Scientist: The target is a DUF4367 domain-containing protein from Candidatus Schekmanbacteria, possibly one domain of it. The starting design is a 74-residue minibinder. How does it sit?
Target sequence: MKKYSKIPYLALFLLLCFYSCNSKPLAPIKPPDSIGNLKLGKYKTGKEALKEIFMLHGRKMGLINGYVANYEEKDGKATVYYSVAKHEKLAKRLIDWMVKRIGNSHEIFKGLKKEQTGSQTFYSVYGMSQKHFFLCKDDKVIWIAADLQVANLVIEDFVKKII
Starting binder sequence: EDEKKFDEYEKAYEKAYKIFKKIVNKDNKKYSDPKAAGKLMGKIALSLGASPEIAEEVANQVYYENVWLKKLQQ

Modelled complex:
Amino acid sequence: MKKYSKIPYLALFLLLCFYSCNSKPLAPIKPPDSIGNLKLGKYKTGKEALKEIFMLHGRKMGLINGYVANYEEKDGKATVYYSVAKHEKLAKRLIDWMVKRIGNSHEIFKGLKKEQTGSQTFYSVYGMSQKHFFLCKDDKVIWIAADLQVANLVIEDFVKKII
Amino acid sequence: EDEKKFDEYEKAYEKAYKIFKKIVNKDNKKYSDPKAAGKLMGKIALSLGASPEIAEEVANQVYYENVWLKKLQQ
Repeated sequence: MKKYSKIPYLALFLLLCFYSCNSKPLAPIKPPDSIGNLKLGKYKTGKEALKEIFMLHGRKMGLINGYVANYEEKDGKATVYYSVAKHEKLAKRLIDWMVKRIGNSHEIFKGLKKEQTGSQTFYSVYGMSQKHFFLCKDDKVIWIAADLQVANLVIEDFVKKII
Repeated sequence: EDEKKFDEYEKAYEKAYKIFKKIVNKDNKKYSDPKAAGKLMGKIALSLGASPEIAEEVANQVYYENVWLKKLQQ
């Protein structure tokens, strides 16, 4: 009956219910209007975004906010899956788990690399005809899928201006 | 406590995935279906001693990953 990692699921649910009786709803996080020369298209926030981010992780354990945003320009597209974890330690754990799982999935994602822009480290991997980036900063867990033509512009601008 | 549950989940996933991968490689058409893949992963995890809750979590992870991958291929 303890189901919460589920164990913390039941206990955390009870704690969250206790707090929820006395707290305001979390405000949606708005995606930026552009990344580089790519303009914001359709996006989701709040519960709708977290539902889609579940697909990325298989489970949304400990995610409390986020957005999924599509960006495009004539020559390429990018999608940003932006999430906020309950705390910084969980964000780091989720990134470490993603690295481990991608290492096991050589058929789909290839060329896993650890990279750095400024003081921000991130991982990159190729798959599905795109370059993918994933990183954490503080309590944020972020995955970016970008067409190859725009990928370098997207990660540089995202790290410099949005993080 | 949360870390112990995450560790338990990771161990169960990694043990089950080794067998899962072998079975999927032998019949990749059947297990291209996200529900079939998730169900197989959950059954393997149970057979290796995972609790029902952990087995459901690893099955869900495989299911949602495959749904997400199909979405990216649109």

Colleague: It lays two of its helices, the first and the fourth, against the target. On helix 1, Phe6, Tyr9 and Tyr13 gather around the target's Trp97, and Phe6 also reaches Arg93 and Leu94. Acidic residues pair with the target's basic ones: Glu3 with Lys89, Asp7 and Glu10 with Arg93, Glu14 with Lys100. Tyr17 hydrogen-bonds through its side chain to the backbone of the target's Asn104. On helix 4, Trp68 and Leu69 cover a greasy patch that includes the target's Met55, Leu56, Ile108, Phe109 and Met128. Glu57 pairs with Arg59, Glu65 with Arg101, Gln61 lies on Gly58 and Arg101, and Tyr64 rests on Met55.

All of this, structures and outcomes alike, is computed; nothing here has been measured. I compare each mutant with the parent, meaning the best design so far.

Scientist: Take W68F, on helix 4 of the starting design. What is the expected binding outcome relative to the parent?

Colleague: Likely comparable, so the parent stays as it is. Trp68 lies on the target's Met55, Leu56, Phe109 and Trp143. Phe68 keeps Leu56 and Trp143, loses Met55 and Phe109, and picks up Tyr81. Probably the smaller ring is still greasy enough for this patch.

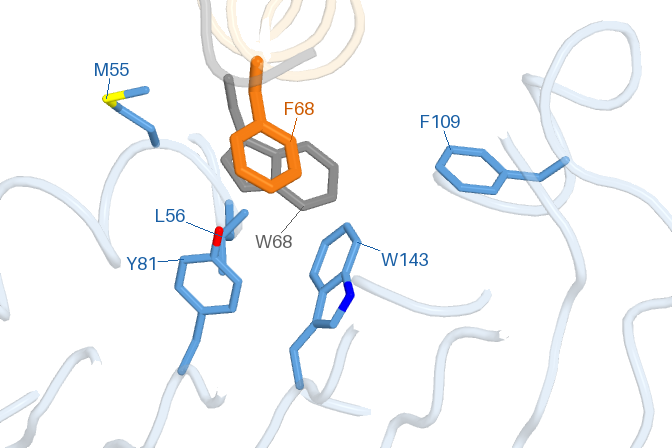
W68F, with the old side chain in gray, the new one in orange and the target's Met55, Leu56, Tyr81, Phe109 and Trp143 in blue. The close-ups each come from a single predicted structure, whose polar contacts are dashed; the text counts only contacts that most of the models share.

Scientist: Next is E14F, on helix 1. If it were built, would it beat the parent at binding the target?

Colleague: Most likely, yes, and it becomes the new parent. Glu14 has a salt bridge with the target's Lys100. Phe14 gives that up and lies against Trp97, Lys100 and Asn104 instead, while Tyr17 loses its hydrogen bond to the backbone of Asn104. My inference is that an aromatic ring beside Trp97 is worth more here than one charge pair at the surface.

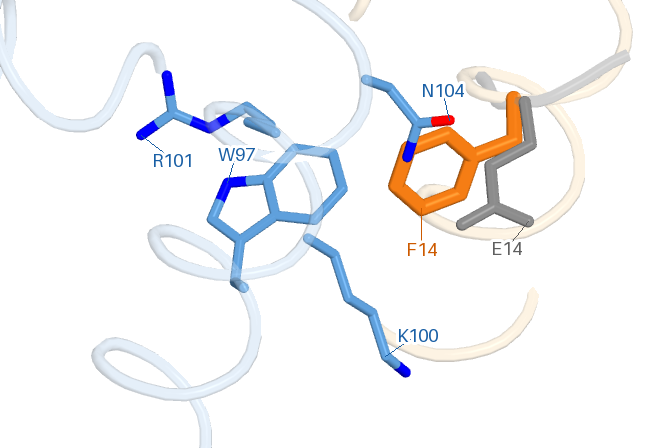
E14F beside the target's Trp97, Lys100, Arg101 and Asn104.

Scientist: Now a double mutant, D2K with Y13F, both on helix 1. Does it bind more tightly or more loosely than the parent?

Colleague: Neither; it is predicted to bind about as well, and the parent is kept. Asp2 has a salt bridge with the target's Lys86, and Lys2, now carrying the same charge as that residue, has no steady contact. Phe13 touches Trp97 and Arg101 just as Tyr13 does. Losing a pair at the end of the helix may simply cost little, but the two substitutions come together, so small opposing effects could be hidden.

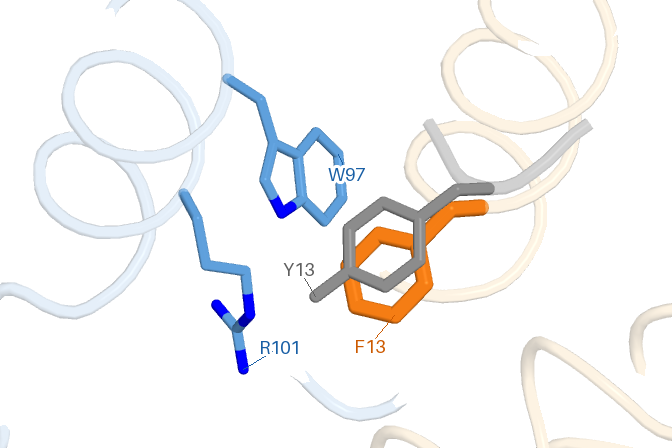
Y13F beside the target's Trp97 and Arg101.

Scientist: What about F6M? Does predicted binding get worse or better?

Colleague: Worse, most likely, so Phe6 stays. Phe6 touches the target's Met61, Leu90, Arg93, Leu94 and Trp97. Met6 holds on to all of these except Leu90. The contact list changes little, so the likelier reason is the loss of the aromatic ring, which suits a neighborhood of Trp97 and Arg93 better than a flexible chain does.

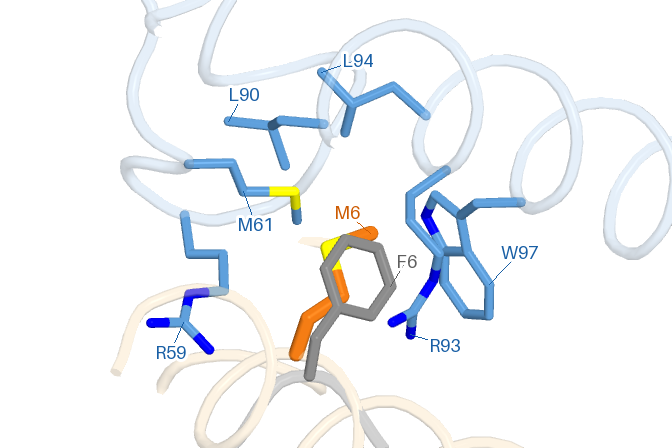
F6M among the target's Arg59, Met61, Leu90, Arg93, Leu94 and Trp97.

Scientist: Y9F removes a single hydroxyl from helix 1. Where does this mutant stand relative to the parent?

Colleague: Ahead of it, by prediction, and Phe9 is carried forward. Both rings lie against the target's Trp97. Elsewhere, Glu3 gains contact with Lys89, and Gln61 with Trp97. Tyr9's hydroxyl has no recorded polar partner on the target, so losing it may make the ring more comfortable against Trp97, though the contacts alone hardly account for the gain.

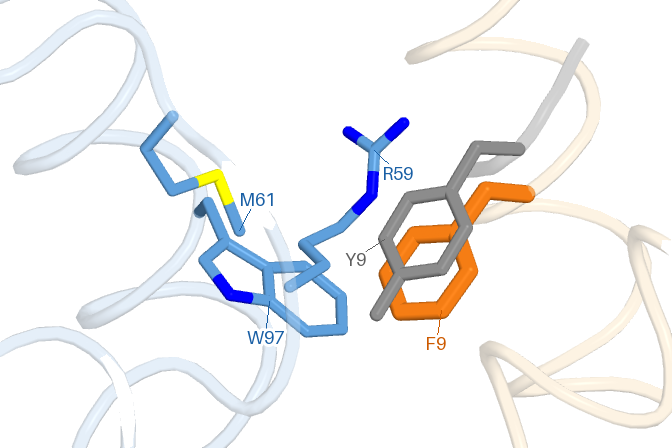
Y9F near the target's Arg59, Met61 and Trp97.

Scientist: On helix 4, N60E swaps a neutral side chain for an acidic one. What outcome is expected against the parent?

Colleague: Likely comparable, and the parent is unchanged. Neither Asn60 nor Glu60 makes a steady contact with the target. Further along, the binder's Lys71 loses its salt bridge with the target's Glu52 but also no longer sits close to the like charge of Lys44. A side chain that touches nothing probably has little to say about binding.

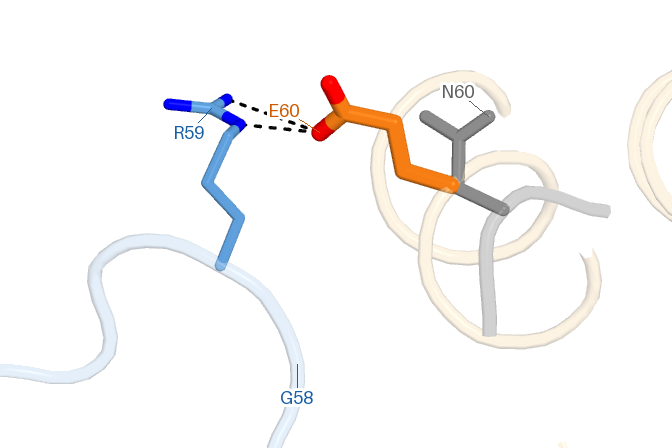
N60E near the target's Gly58 and Arg59.

Scientist: Another pair: F6W with Y13F. Would this mutant, if built, beat the parent?

Colleague: Most likely, yes, and both substitutions enter the parent. Phe6 covers the target's Met61, Arg93, Leu94 and Trp97; Trp6 keeps the last three, gives up Met61 and adds Arg59 and Leu90. Phe13 again has the same partners as Tyr13, Trp97 and Arg101. Glu3 trades its salt bridge with Lys89 for one with Arg93, and Tyr17 gains a hydrogen bond with Arg101. The larger ring at 6 is a plausible source of the gain, but nothing isolates it from Y13F.

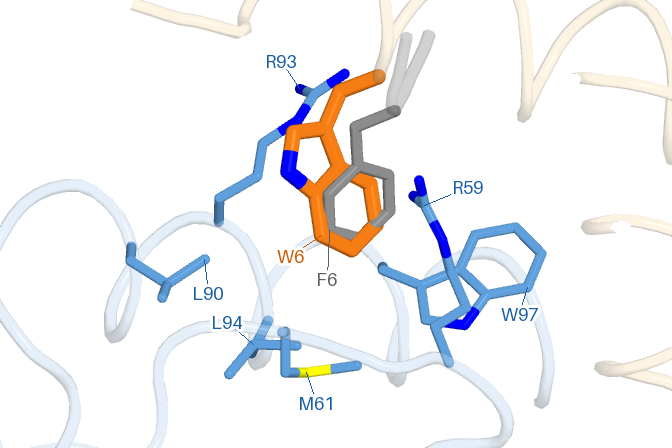
F6W among the target's Arg59, Met61, Leu90, Arg93, Leu94 and Trp97.

Scientist: F14L and Q61V together touch both helices. More tightly or more loosely than the parent?

Colleague: Much more loosely, according to the prediction, so neither is kept. Phe14 covers the target's Trp97, Lys100, Arg101 and Asn104, whereas Leu14 only grazes Lys100 and Asn104. Gln61 shares a backbone-to-backbone hydrogen bond with Gly58 and touches Trp97; Val61 loses both, though it stays on Gly58 and reaches Leu56. Leucine is greasy but smaller and has no ring, which may explain part of the drop. The pair can't tell us how the blame divides.

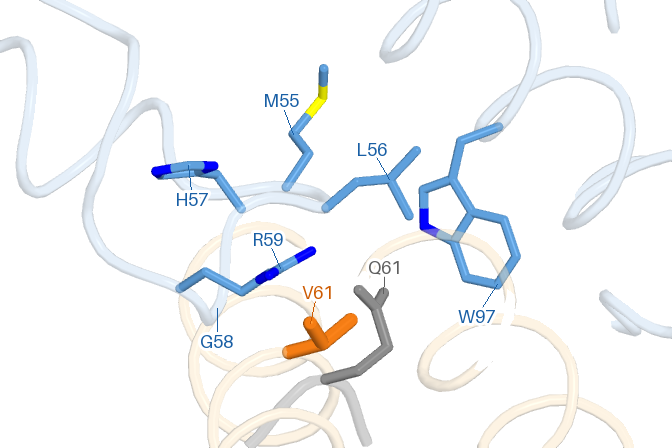
Q61V near the target's Met55, Leu56, His57, Gly58, Arg59 and Trp97.

Scientist: N60E comes up again, now in a parent that carries Trp6, Phe9, Phe13 and Phe14. Does predicted binding get worse or better?

Colleague: Most likely neither, and Asn60 remains. Here Asn60 just grazes the target's Gly58, while Glu60 forms a salt bridge with the target's Lys60. Glu65 also gains contact with Arg101. The new charge pair makes chemical sense, but it is probably too exposed to add much.

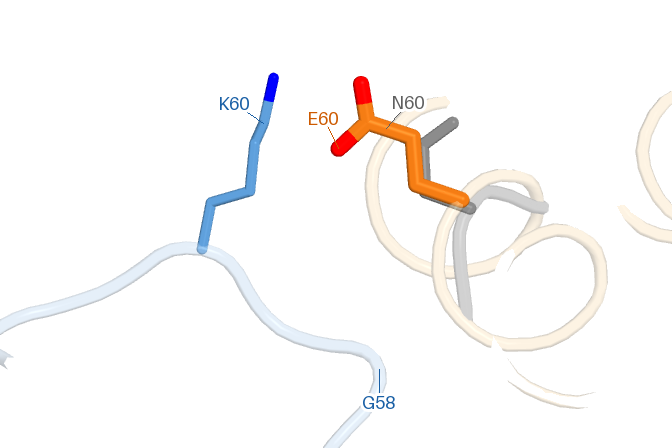
N60E, this time with the target's Gly58 and Lys60.

Scientist: F14Q changes position 14 alone. Where does it stand relative to the parent?

Colleague: Far behind, by prediction, so Phe14 stays. Gln14 only brushes Trp97 and loses Lys100, Arg101 and Asn104. Tyr17 also loses its hydrogen bond with Arg101, and Glu3 goes back from Arg93 to Lys89. A polar, ringless side chain is likely a poor replacement for an aromatic one against Trp97. This time no second substitution shares the blame.

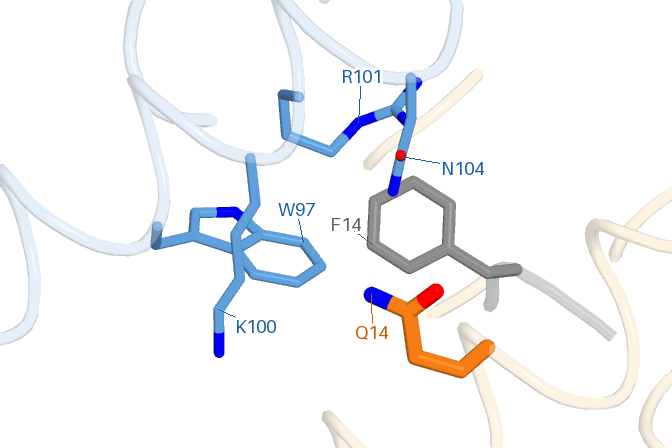
F14Q beside the target's Trp97, Lys100, Arg101 and Asn104.

Scientist: L72Q puts a polar side chain near the end of helix 4. What is the expected outcome relative to the parent?

Colleague: Likely improved, and Gln72 joins the parent. Leu72 and Gln72 both lie on the target's Met128. Elsewhere, Glu65 gains contact with Arg101, and Trp68 exchanges Trp143 for Met128. Those shifts are too modest to explain the result. Perhaps position 72 is open enough to water that a polar side chain suits it better.

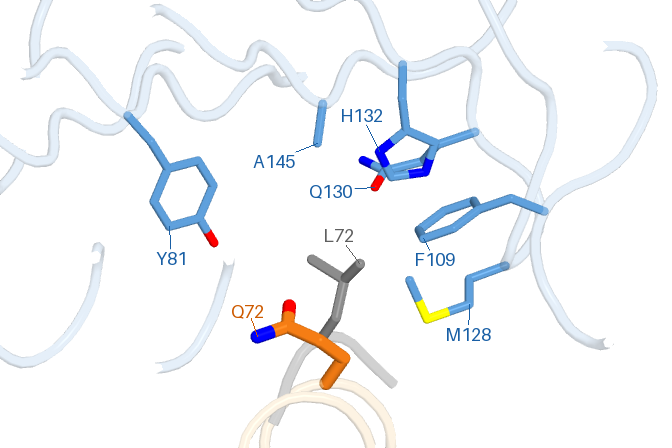
L72Q near the target's Tyr81, Phe109, Met128, Gln130, His132 and Ala145.

Scientist: E57L removes a charge from helix 4. Would it beat the parent if built?

Colleague: Probably not; the prediction has them even, and Glu57 is kept. Glu57 has a salt bridge with the target's Arg59, and Leu57 scarcely meets that residue. If losing the pair costs so little, it is probably a weak, solvent-exposed one.

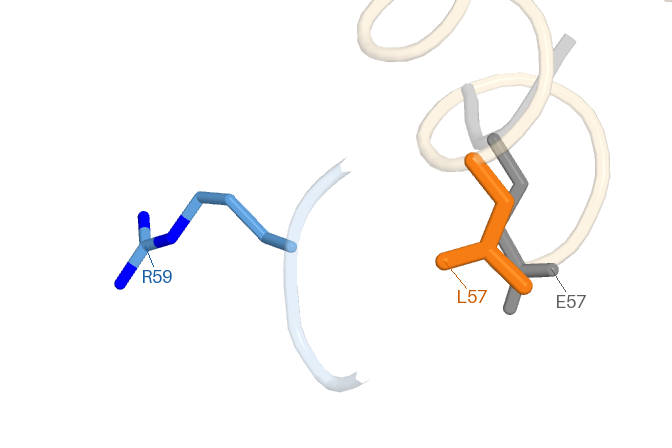
E57L beside the target's Arg59.

Scientist: N60E once more, now with Gln72 in the parent. More tightly or more loosely?

Colleague: Neither; it is expected to bind about as well, so the parent stands. Asn60 and Glu60 each make only slight contact with the target's Gly58, and the salt bridge with Lys60 seen in the previous background doesn't appear. With so little contact either way, a neutral result is unsurprising.

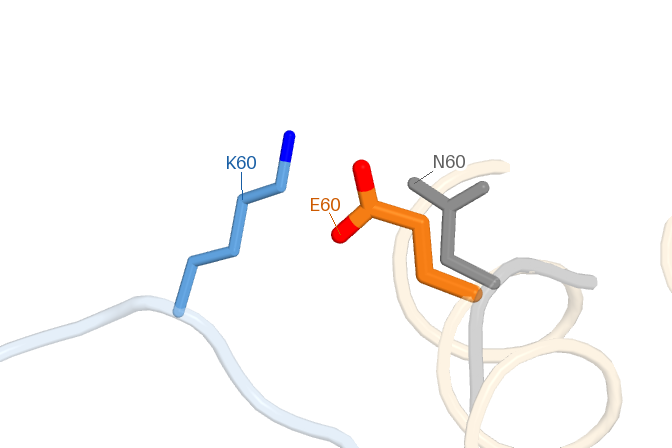
N60E near the target's Lys60, in the parent that carries Gln72.

Scientist: Y64F takes a hydroxyl off helix 4. Does predicted binding get better or worse?

Colleague: Most likely neither, and Tyr64 stays. Tyr64 rests on the target's Phe54 and Met55; Phe64 keeps Met55 and trades Phe54 for Gly58. The ring is probably what matters here, with the hydroxyl adding little.

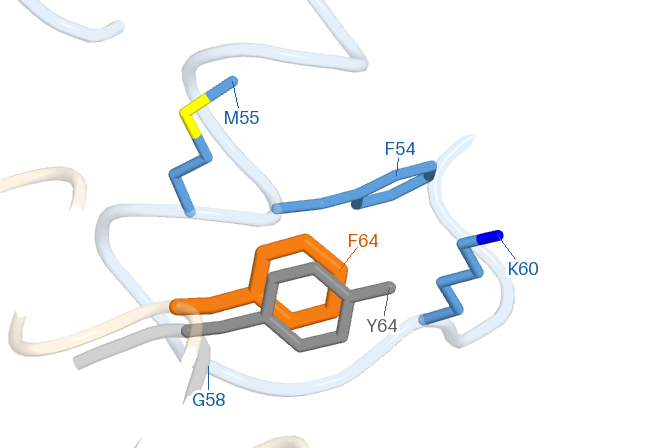
Y64F near the target's Phe54, Met55, Gly58 and Lys60.

Scientist: And Y64F combined with V67A, also on helix 4? Where does that mutant stand?

Colleague: Level with the parent, by prediction, so neither substitution is taken up. Phe64 again leaves Phe54, keeps Met55 and gains Gly58, this time with Lys60 as well. Val67 and Ala67 both only skim Met55. Trimming a side chain that contributes so little contact probably doesn't matter much.

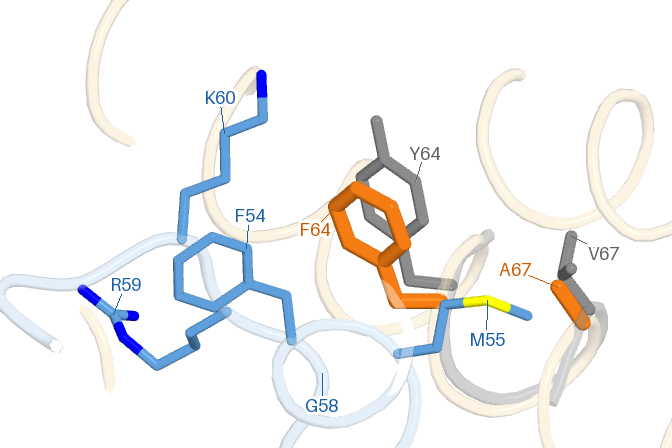
Y64F and V67A near the target's Phe54, Met55, Gly58, Arg59 and Lys60.

Scientist: E3D shortens an acidic side chain on helix 1 but keeps its charge. What outcome is expected?

Colleague: Likely comparable to the parent, which keeps Glu3. Glu3 has a salt bridge with the target's Arg93, and Asp3 pairs with both Lys89 and Arg93. The negative charge is preserved, which probably explains the parity; the extra pair brings no predicted gain.

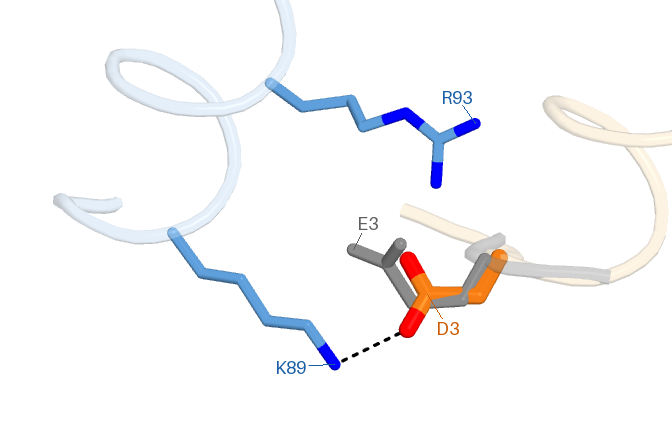
E3D beside the target's Lys89 and Arg93.

Scientist: F13Y with W68Y puts a tyrosine on each helix. If built, would this mutant beat the parent?

Colleague: Probably not; it is predicted to fall far short, and the parent remains. Tyr13 keeps Trp97 and Arg101. Tyr68 retains Leu56 and Met128 but loses Met55, Tyr81 and Phe109. Glu3 also loses its salt bridge with Arg93, and Gln61 its hydrogen bond with Trp97. A smaller, more polar ring in the greasy patch is a reasonable suspect, but the two substitutions aren't separated.

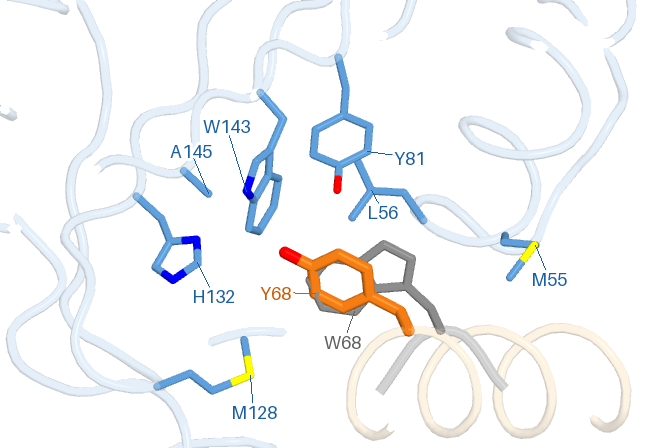
W68Y near the target's Met55, Leu56, Tyr81, Met128, His132, Trp143 and Ala145.

Scientist: So which design is the overall best?

Colleague: The parent as it now stands, which carries E14F, Y9F, F6W, Y13F and L72Q. It is predicted to bind far better than the starting design.
Final binder sequence: EDEKKWDEFEKAFFKAYKIFKKIVNKDNKKYSDPKAAGKLMGKIALSLGASPEIAEEVANQVYYENVWLKKQQQ

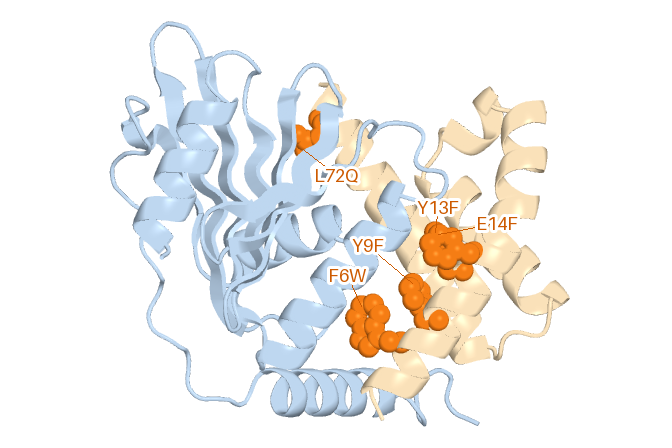
The whole final complex, with the target in pale blue, the binder in pale orange and the side chains that differ from the start as orange spheres.

Scientist: What does this target want from a binder, then?

Colleague: Above all, the predictions favor aromatic rings on helix 1 around the target's Trp97. Position 14 is the clearest case: phenylalanine beats glutamate, glutamine alone is far worse, and leucine is far worse in company with Q61V. Position 6 also wants a ring. Methionine is worse than phenylalanine there, and tryptophan looks better still, though it arrives with Y13F. Position 9 favors phenylalanine over tyrosine. Position 13 keeps its contacts with either ring, and its own effect is never isolated.

On helix 4, position 68 should carry a large, greasy ring for the patch around Leu56 and Met128. Phenylalanine matches tryptophan in the starting design, while tyrosine appears only in a double mutant that does far worse, so caution about tyrosine is sensible but not settled. Leu69 serves the same patch and is untested. Position 72, at Met128, favors glutamine over leucine. At 61, glutamine is the safer choice, since valine is tried only alongside F14L.

Acidic side chains suit the target's basic residues: Glu3 and Asp7 face Arg93, Glu10 faces Arg93 and Lys100, and Glu65 faces Arg101. At position 3 either acid will do; the other three are never varied. Not every charge pair pays, though, because position 57 tolerates leucine. Position 60 is indifferent to glutamate in three backgrounds, and 64 accepts phenylalanine in place of tyrosine. The main thing to avoid, as far as these predictions go, is giving up the ring at 14 or 6 for a flexible side chain.